Client: A tryptophan in a target loop sits between the VH and VL of my antibody. The target is a Calpain_III domain-containing protein from Spiruromorpha.

Target: MMLSANSEGCCHYNVDRLIIPSENIAKHLYWKPDHLAPAHSELSHLTLFPGQHKFITIKLRPFNGTTFFALNRYAERDYTMAIYHSNSFEEENTCNLDEMDEWIPVFMYPAMPTVDYLQKESLGPGTYKLRFGNEQAWIRPVTVYYRIRLLNGNGEEVPYEIIT

Starting antibody: VH: EVKLVESGGGLVQPGGSRKLSCAASGFTFSDYDMAWVRQAPGKGPEWVAFILEDGDDKYYADTVTGRFTISRENAKNTLYLEMSSLRSEDTAMYYCARTDDYYSNTGVMSYWGQGTSVTVSS VL: DVVMTQTPLSLPVSLGDQASISCRSSQSHYDGIEINFVHWYLQKPGQSPKLLIYKNSNRDSGVPDRFSGSGSGTDFTLKISRVEAEDLGVYFCSQGSVGRATFGGGTKLEIK

This is the structural model for those sequences.
């Protein structure tokens, strides 16, 4: 099952981007690995009840050279994710998403049997907000497992802080 | 072939009780979440209750909370709805439904039985 | 509570006509991110509902390709490109929402 999307619009919202799975698949036909994320002990997690979303705030200090976000993710059910950015480190300028730019727009990502990996060149120093959501769900919660690292061009971890 | 067969309906007086059954066949019953949906004459369907595959988590519409109990016996491939304190507005055709929507969790009712009628009348 | 509003309530057609049925969800999401999945069912006289379209646009197995679903946000449409006699009945849309499922009131497709 691969996600398909009707990408609409660009920046500020009156049009949601939807990822609509191609078809319902009976549970017994779904890909059924041993659904354990590799090295769960190495991953942080959070649980999203139906309609809920949560943020993880990341502050990236100025650093010489290019910085990359390296994100591992795993979940047993579909979830949404977006990432917002601001050049500001001040809490008053980053408490409201209206003060931030959408770096990775919201998409619905499918359940996966293995931990996936996303690496993307950062927008530079500032405050990033990683949003996980469960907006489409009517009954079941989803637990999203994740690991965030920020790396330089040599693959070495750079200083940052995570604020919950 | 997925088959869902409801039974246990009939005429009941207000304040009375009734237990509906749904016999499932043609699929591995314990792999699926199940629902009860009712339809009053001339009206659209109304979701009543939902039960997860292992039977531990249950959900109810506000209109029936505290009066109805959903349950399942996976060893017998059977879904149940125990109804108590019945009212005239509970008069409807009651359908058993299977959901095929575990990962996306969007509330689709993929298969429906033929229904069993419950009439609450004095 | 989510309300699913269907229009029209009754849709008289001639066989071979195109038919279009609308469903509007009252669901609103935080941030203006409106991720809604709507399902469509057909109930023929004397029968239980049967799934036609799930998650906005996916045809259930065995559903002819003259049926198509579209829409996003809060507005959804079911179209039948050439109505046949077996298509007559009442069409319902539905949506799951936090802790409940909601159905529309129905659209009756009938011969003029």
């Amino acid at each position: 099952m691969m996600l398909s999307a009707n990408s609409e619009g660009c920046c500020h919202y009156n049009v949601d981007r939807l990822i609509i799975p191609s078809e319902n698949i009976a549970k017994h036909l779904y890909w059924k690995p041993d659904h354990l994320a590799p090295a769960h002990s190495e991953l942080s997690h959070l649980t999203l009840f139906p309609g809920q979303h949560k943020f993880i705030t990341i502050k990236l200090r100025p650093f010489n050279g290019t910085t990359f976000f390296a994100l591992n993710r795993y979940a047993e059910r579909d979830y949404t994710m977006a990432i917002y950015h601001s050049n500001s480190f001040e809490e008053e300028n980053t408490c409201n998403l209206d003060e931030m730019d959408e770096w990775i727009p919201v998409f619905m990502y499918p359940a996966m049997p293995t931990v996936d990996y996303l690496q993307k060149e950062s927008l530079g120093p500032g405050t990033y907000k990683l949003r996980f959501g469960n907006e489409q769900a009517w009954i079941r919660p989803v637990t999203v497992y994740y690991r965030i690292r920020l790396l330089n061009g040599n693959g070495e971890e750079v200083p940052y802080e995570i604020i919950t | 072939e997925v088959k869902l067969v409801e039974s246990g309906g009939g005429l009941v007086q207000p304040g009375g009780s009734r237990k509906l059954s749904c016999a499932a066949s043609g699929f591995t019953f314990s792999d699926y979440d199940m629902a009860w949906v009712r339809q009053a004459p001339g009206k659209g369907p109304e979701w009543v209750a939902f039960i997860l595959e292992d039977g531990d988590d249950k959900y109810y519409a506000d209109t029936v909370t505290g009066r109805f109990t959903i349950s399942r016996e996976n060893a017998k491939n059977t879904l149940y709805l125990e109804m108590s304190s019945l009212r005239s507005e509970d008069t409807a055709m009651y359908y058993c439904a299977r959901t095929d929507d575990y990962y996306s969790n969007t509330g689709v009712m993929s298969y429906w039985g033929q229904g069993t009628s419950v009439t609450v009348s004095s | 509570d989510v309300v699913m509003t269907q229009t029209p309530l009754s849709l008289p057609v001639s066989l071979g006509d195109q038919a279009s049925i609308s469903c509007r969800s009252s669901q609103s999401h935080y941030d203006g991110i409106e991720i809604n999945f709507v399902h469509w069912y057909l109930q023929k006289p004397g029968q239980s509902p049967k799934l036609l379209i799930y998650k906005n646009s996916n045809r259930d197995s065995g559903v002819p390709d003259r049926f198509s679903g579209s829409g996003s946000g809060t507005d959804f449409t079911l179209k039948i490109s050439r109505v046949e006699a077996e298509d007559l009945g009442v069409y319902f849309c539905s949506q799951g929402s936090v802790g409940r499922a909601t159905f529309g009131g129905g659209t009756k497709l009938e011969i003029k």

Consultant: That is Trp138, numbering each chain sequentially. Residues labelled VH or VL are the antibody's, and the rest are the target's. Every structure and binding outcome here is computed, not measured.

Client: The first candidate has tryptophan in place of VH Glu53, valine in place of VL Tyr54 and tryptophan in place of VL Gly99. How does it fare?

Consultant: It is predicted to weaken binding greatly, with no reliable pose. The original residues supply, respectively, a salt bridge to Lys27, packing on Glu23 and Asn24, and a backbone hydrogen bond with Trp138. Any of the mutations could be responsible.

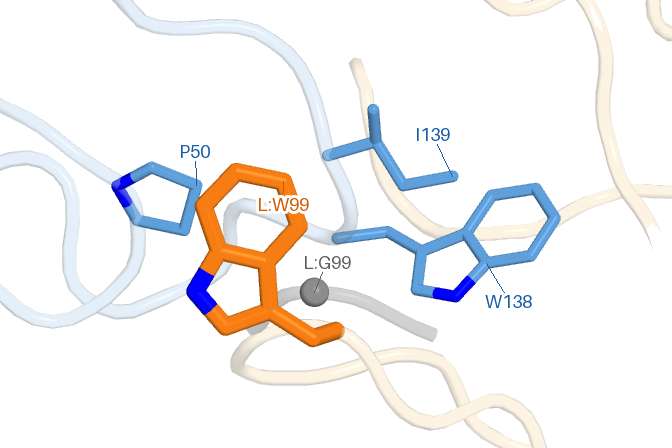
Tryptophan in place of VL Gly99 near Trp138, with old side chains gray, new ones orange and target residues blue. Only one of the repeated predictions is pictured each time, with dashes for its possible hydrogen bonds; the description keeps to bonds found in a majority of the models.

Client: What about proline in place of VH Tyr103?

Consultant: Predicted binding is essentially unchanged, so the starting design remains the reference. Proline keeps contact with Ala111 but gives up Tyr30, Glu76 and the backbone bond with Asp78. New contacts, including a hydrogen bond from VH Tyr102 to the Glu76 backbone, may compensate.

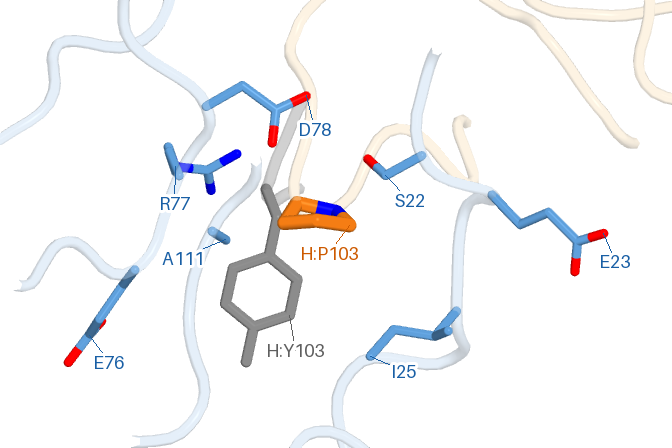
Proline in place of VH Tyr103, with Asp78 and Ala111.

Client: Serine in place of VL Arg100?

Consultant: This is predicted to strengthen binding and becomes the reference. Both residues only graze Trp138, so the contacts don't explain the gain.

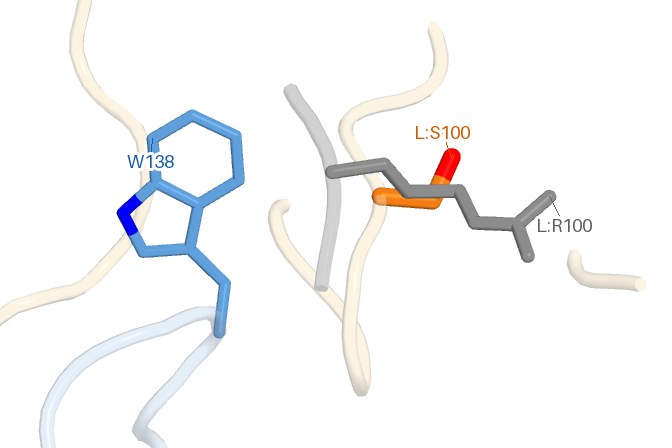
Serine in place of VL Arg100, with Trp138.

Client: In VH, phenylalanine in place of Asn105, histidine in place of Thr106 and tryptophan in place of Gly107?

Consultant: Binding is predicted to weaken sharply, and no credible pose emerges. In the reference, VH Asn105 hydrogen-bonds to the Trp138 and Arg140 backbones, VH Thr106 rests on Gln136, and VH Gly107 skims Trp138. Three rings probably crowd this stretch.

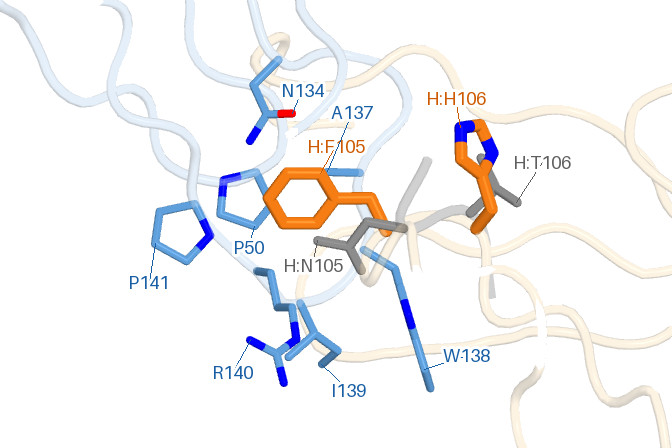
Phenylalanine in place of VH Asn105 and histidine in place of VH Thr106, overlaid on the earlier pose near Trp138 and Arg140.

Client: Aspartate in place of VH Gly107, alone?

Consultant: It is predicted to weaken binding severely, leaving the pose uncertain. Glycine hardly contacts Trp138, but there may be no room for a side chain here.

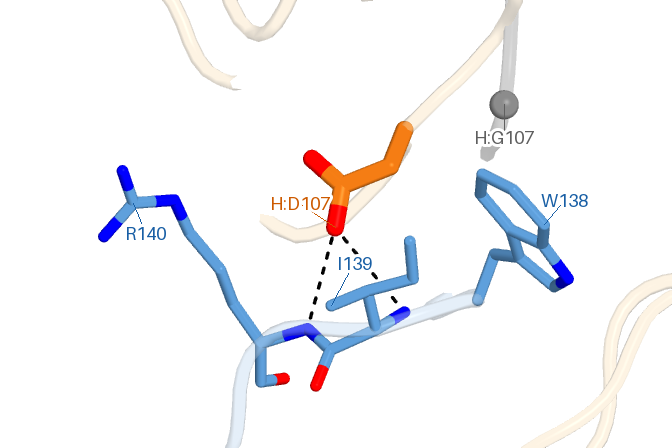
Aspartate in place of VH Gly107, with Trp138, Ile139 and Arg140.

Client: And histidine in place of VH Gly107?

Consultant: That too is predicted to weaken binding greatly, without a dependable pose. Since acidic and largely neutral replacements both fare badly, glycine's small size or backbone freedom probably matters more than charge.

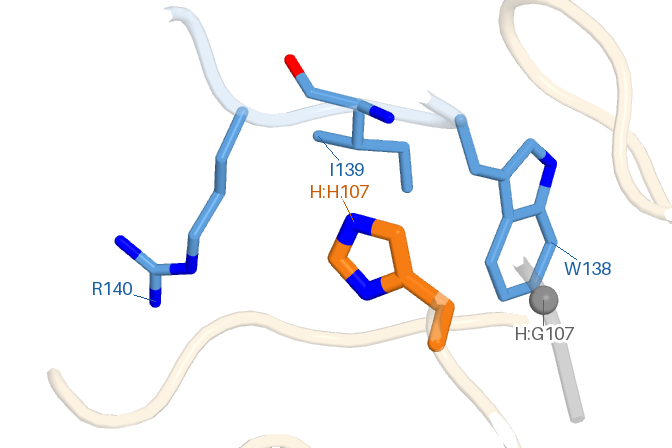
Histidine in place of VH Gly107, with Trp138, Ile139 and Arg140.

Client: Proline in place of VH Tyr103, aspartate in place of VH Asn105 and valine in place of VL Ile33?

Consultant: Together they are predicted to strengthen binding, and all carry forward into the reference. Proline loses Tyr30 but keeps Ala111 and the Asp78 backbone bond, while VH Tyr102 gains Tyr30 and bonds to the Ile25 and Glu76 backbones. Valine keeps Val106 but loses packing on Arg131.

Aspartate extends asparagine's hydrogen bonding along the backbone from Trp138 through Arg140. A carboxylate suits backbone NH groups and a nearby arginine, though no mutation can be credited individually.

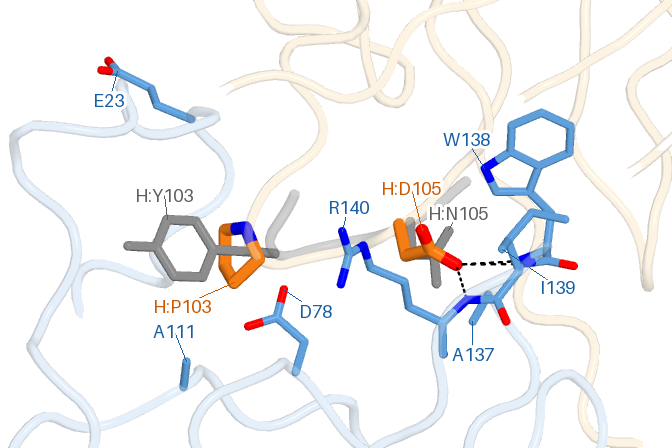
Aspartate in place of VH Asn105 and proline in place of VH Tyr103, with Asp78, Trp138 and Arg140.

Client: Asparagine in place of VH Asp33?

Consultant: The mutation is predicted to weaken binding substantially. A salt bridge with Arg140 becomes a neutral hydrogen bond. VH Glu53 picks up a bridge to that arginine, but the charge seems to be needed at VH 33 itself.

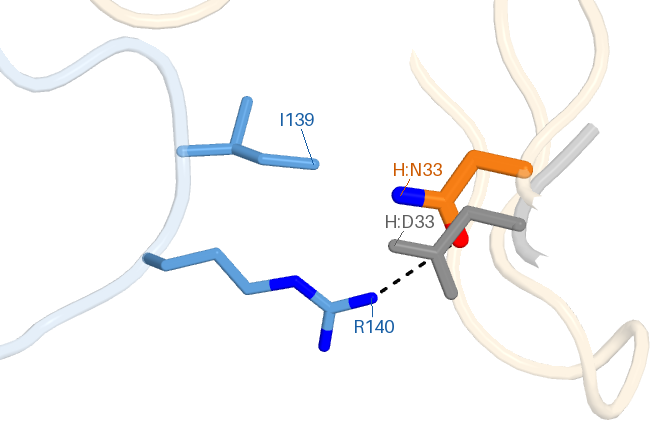
Asparagine in place of VH Asp33, with Ile139 and Arg140.

Client: Threonine in place of VL Tyr54?

Consultant: It is predicted to weaken binding. This framework tyrosine lies against Glu23 and Asn24 and hydrogen-bonds to the Asn24 backbone. Threonine also has a hydroxyl but is apparently too short, making no lasting contact. VL Asn58 loses its bond to Ser22 as well.

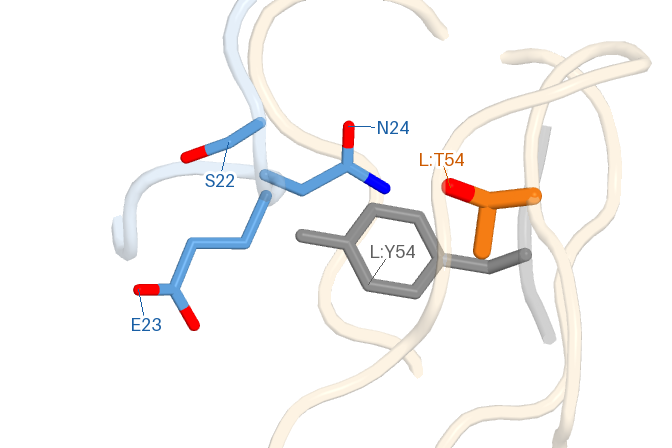
Threonine in place of VL Tyr54, with Ser22, Glu23 and Asn24.

Client: Glutamate in place of VH Met109?

Consultant: Here binding is predicted to weaken drastically, with no trustworthy pose. Methionine sits against Trp138, and a carboxylate is probably costly in that nonpolar setting.

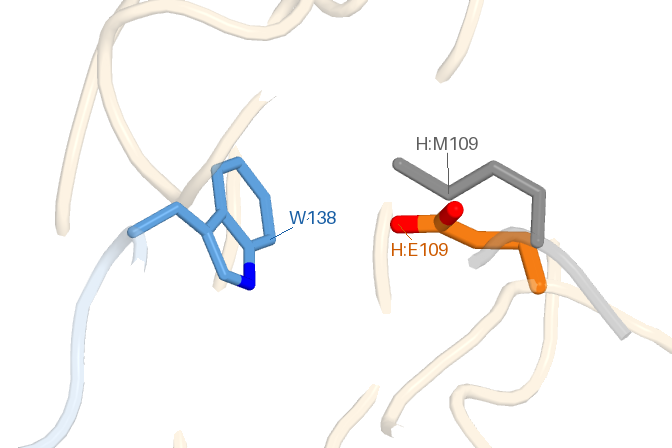
Glutamate in place of VH Met109, overlaid on the earlier pose with Trp138.

Client: Leucine in place of VH Tyr102, leucine in place of VL His29 and arginine in place of VL Ser100?

Consultant: The combination is predicted to weaken binding greatly, and the pose is unresolved. The tyrosine spans Ile25, Tyr30, Glu76 and Arg77, which leucine would probably struggle to match. The histidine touches Glu135, and arginine undoes an earlier gain, so each may contribute.

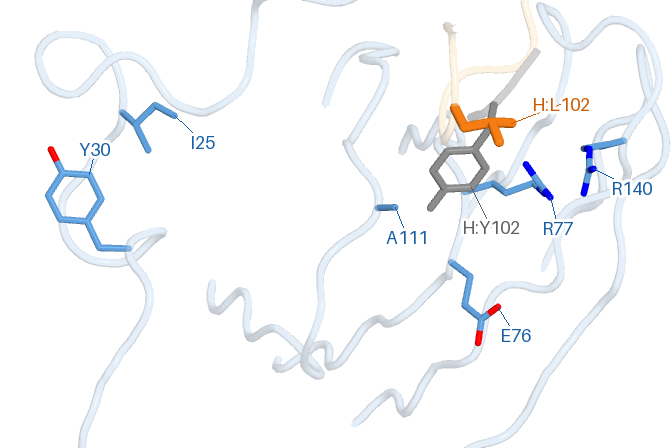
Leucine in place of VH Tyr102, with Ile25, Tyr30, Glu76 and Arg77.

Client: Methionine in place of VH Tyr59?

Consultant: It is predicted to weaken binding by a wide margin. Both residues pack against Ile139, although VL Ile35 loses Thr80. A flat ring may support Ile139 better than a flexible chain, but the contacts don't account for so large a drop.

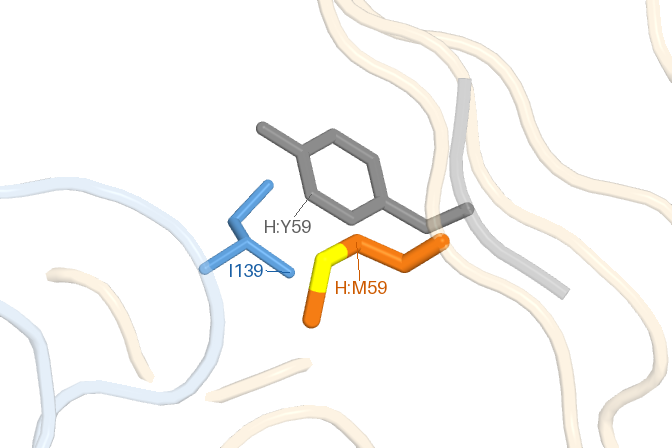
Methionine in place of VH Tyr59, with Ile139.

Client: Threonine in place of VH Asp100, glutamine in place of VH Pro103 and isoleucine in place of VL Gly99?

Consultant: These are predicted to weaken binding heavily, yielding no convincing pose. The originals hydrogen-bond through their backbones to Asn24, Asp78 and Trp138, respectively, so altered loop shapes could be the cause. Both candidates that enlarge VL Gly99 fare badly, but neither isolates it.

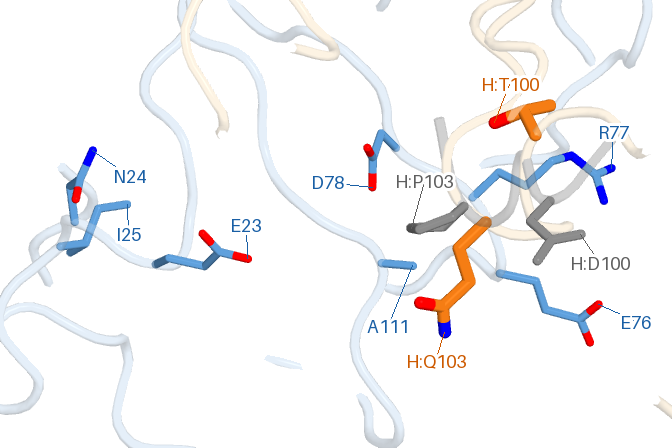
Glutamine in place of VH Pro103 and threonine in place of VH Asp100, with Asn24, Asp78 and Ala111.

Client: In VH, proline in place of Asp101, tyrosine in place of Asp105 and proline in place of Gly107?

Consultant: Binding is predicted to weaken steeply, with no reliable pose. VH Asp101 makes only glancing contacts, but prolines may distort the loop. Tyrosine removes the carboxylate beside the Trp138 backbone, and replacing VH Gly107 is already costly on its own.

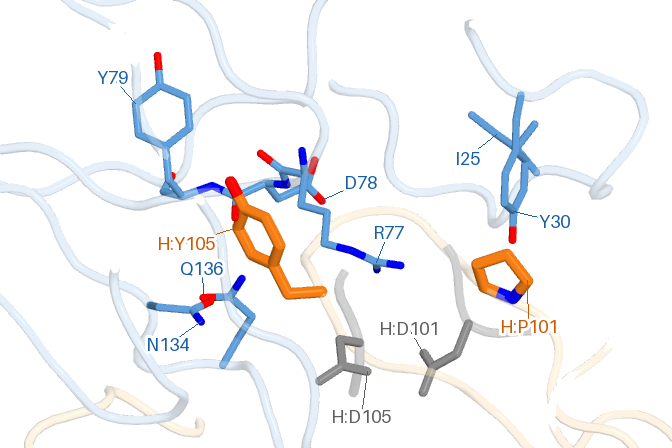
Tyrosine in place of VH Asp105 and proline in place of VH Asp101, overlaid on the earlier pose near Arg77, Asp78 and Gln136.

Client: In VL, aspartate in place of Gly96, lysine in place of Ser97 and isoleucine in place of Ser100?

Consultant: They are predicted to weaken binding markedly. All three originals just brush Trp138. Aspartate now presses against it, perhaps burying a charge, while lysine and isoleucine remain marginal contacts. VL His29 also loses Glu135, and the individual effects can't be separated.

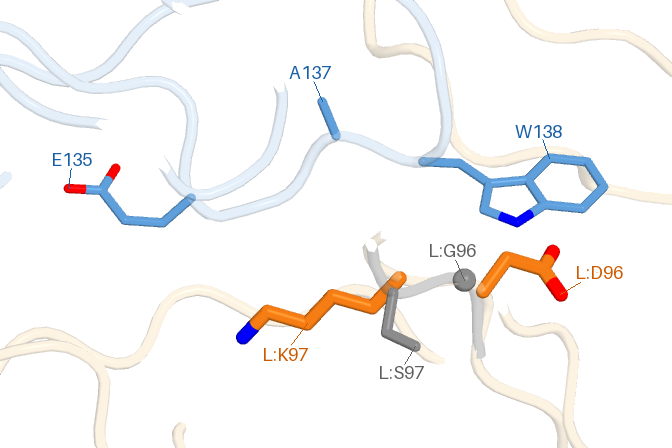
Lysine in place of VL Ser97 and aspartate in place of VL Gly96, with Glu135, Ala137 and Trp138.

Client: In VH, lysine in place of Tyr32, alanine in place of Phe50 and methionine in place of Tyr59?

Consultant: This candidate is predicted to weaken binding. Lysine loses tyrosine's faint contact with Ala26, alanine keeps Trp138 but no longer reaches Ile139, and methionine still touches Ile139. Removing the rings around Ile139 plausibly hurts, though the contacts don't explain why the loss is milder than with methionine alone.

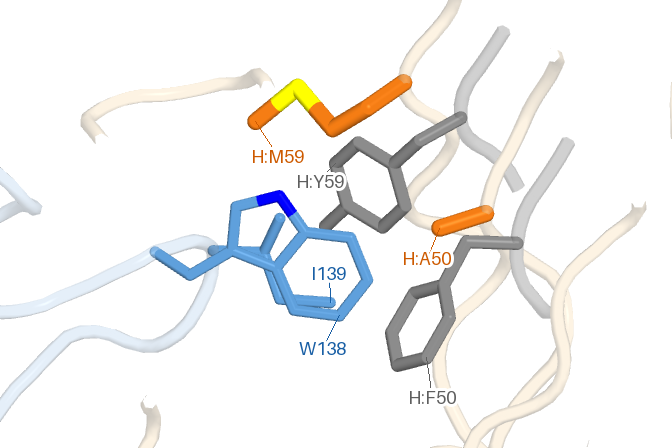
Alanine in place of VH Phe50 and methionine in place of VH Tyr59, with Trp138 and Ile139.

Client: Which design is best overall?

Consultant: The one carrying VH Pro103, VH Asp105, VL Val33 and VL Ser100. Together these are predicted to strengthen binding greatly over the start, with moderate confidence in the interface.

Final antibody: VH: EVKLVESGGGLVQPGGSRKLSCAASGFTFSDYDMAWVRQAPGKGPEWVAFILEDGDDKYYADTVTGRFTISRENAKNTLYLEMSSLRSEDTAMYYCARTDDYPSDTGVMSYWGQGTSVTVSS VL: DVVMTQTPLSLPVSLGDQASISCRSSQSHYDGVEINFVHWYLQKPGQSPKLLIYKNSNRDSGVPDRFSGSGSGTDFTLKISRVEAEDLGVYFCSQGSVGSATFGGGTKLEIK

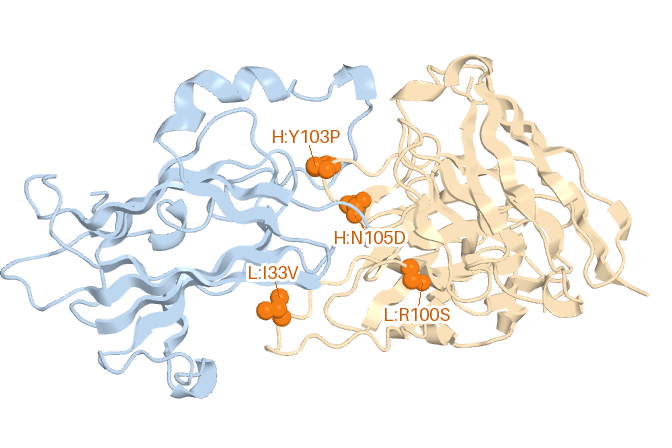
The final complex, with the target pale blue, the antibody pale orange and side chains that differ from the start as orange spheres.

Client: What does this target want from a binder?

Consultant: The predictions favor nonpolar packing around Trp138 and Ile139, supplied by VH Trp47, Phe50, Tyr59 and Met109. They favor an acid at VH 33 for Arg140, and a short hydrogen-bond acceptor at VH 105, aspartate in the best design. Tyrosine at VL 54 reaches Asn24, and serine is preferred to arginine at VL 100.

VH Tyr102 and the salt bridges from VH Glu53 to Lys27 and VL Asp31 to Arg131 also carry the modelled interface, though none is tested alone. The predictions argue against any tested replacement of VH Gly107, against charge at VH 109 and, less certainly, against bulk at VL Gly99.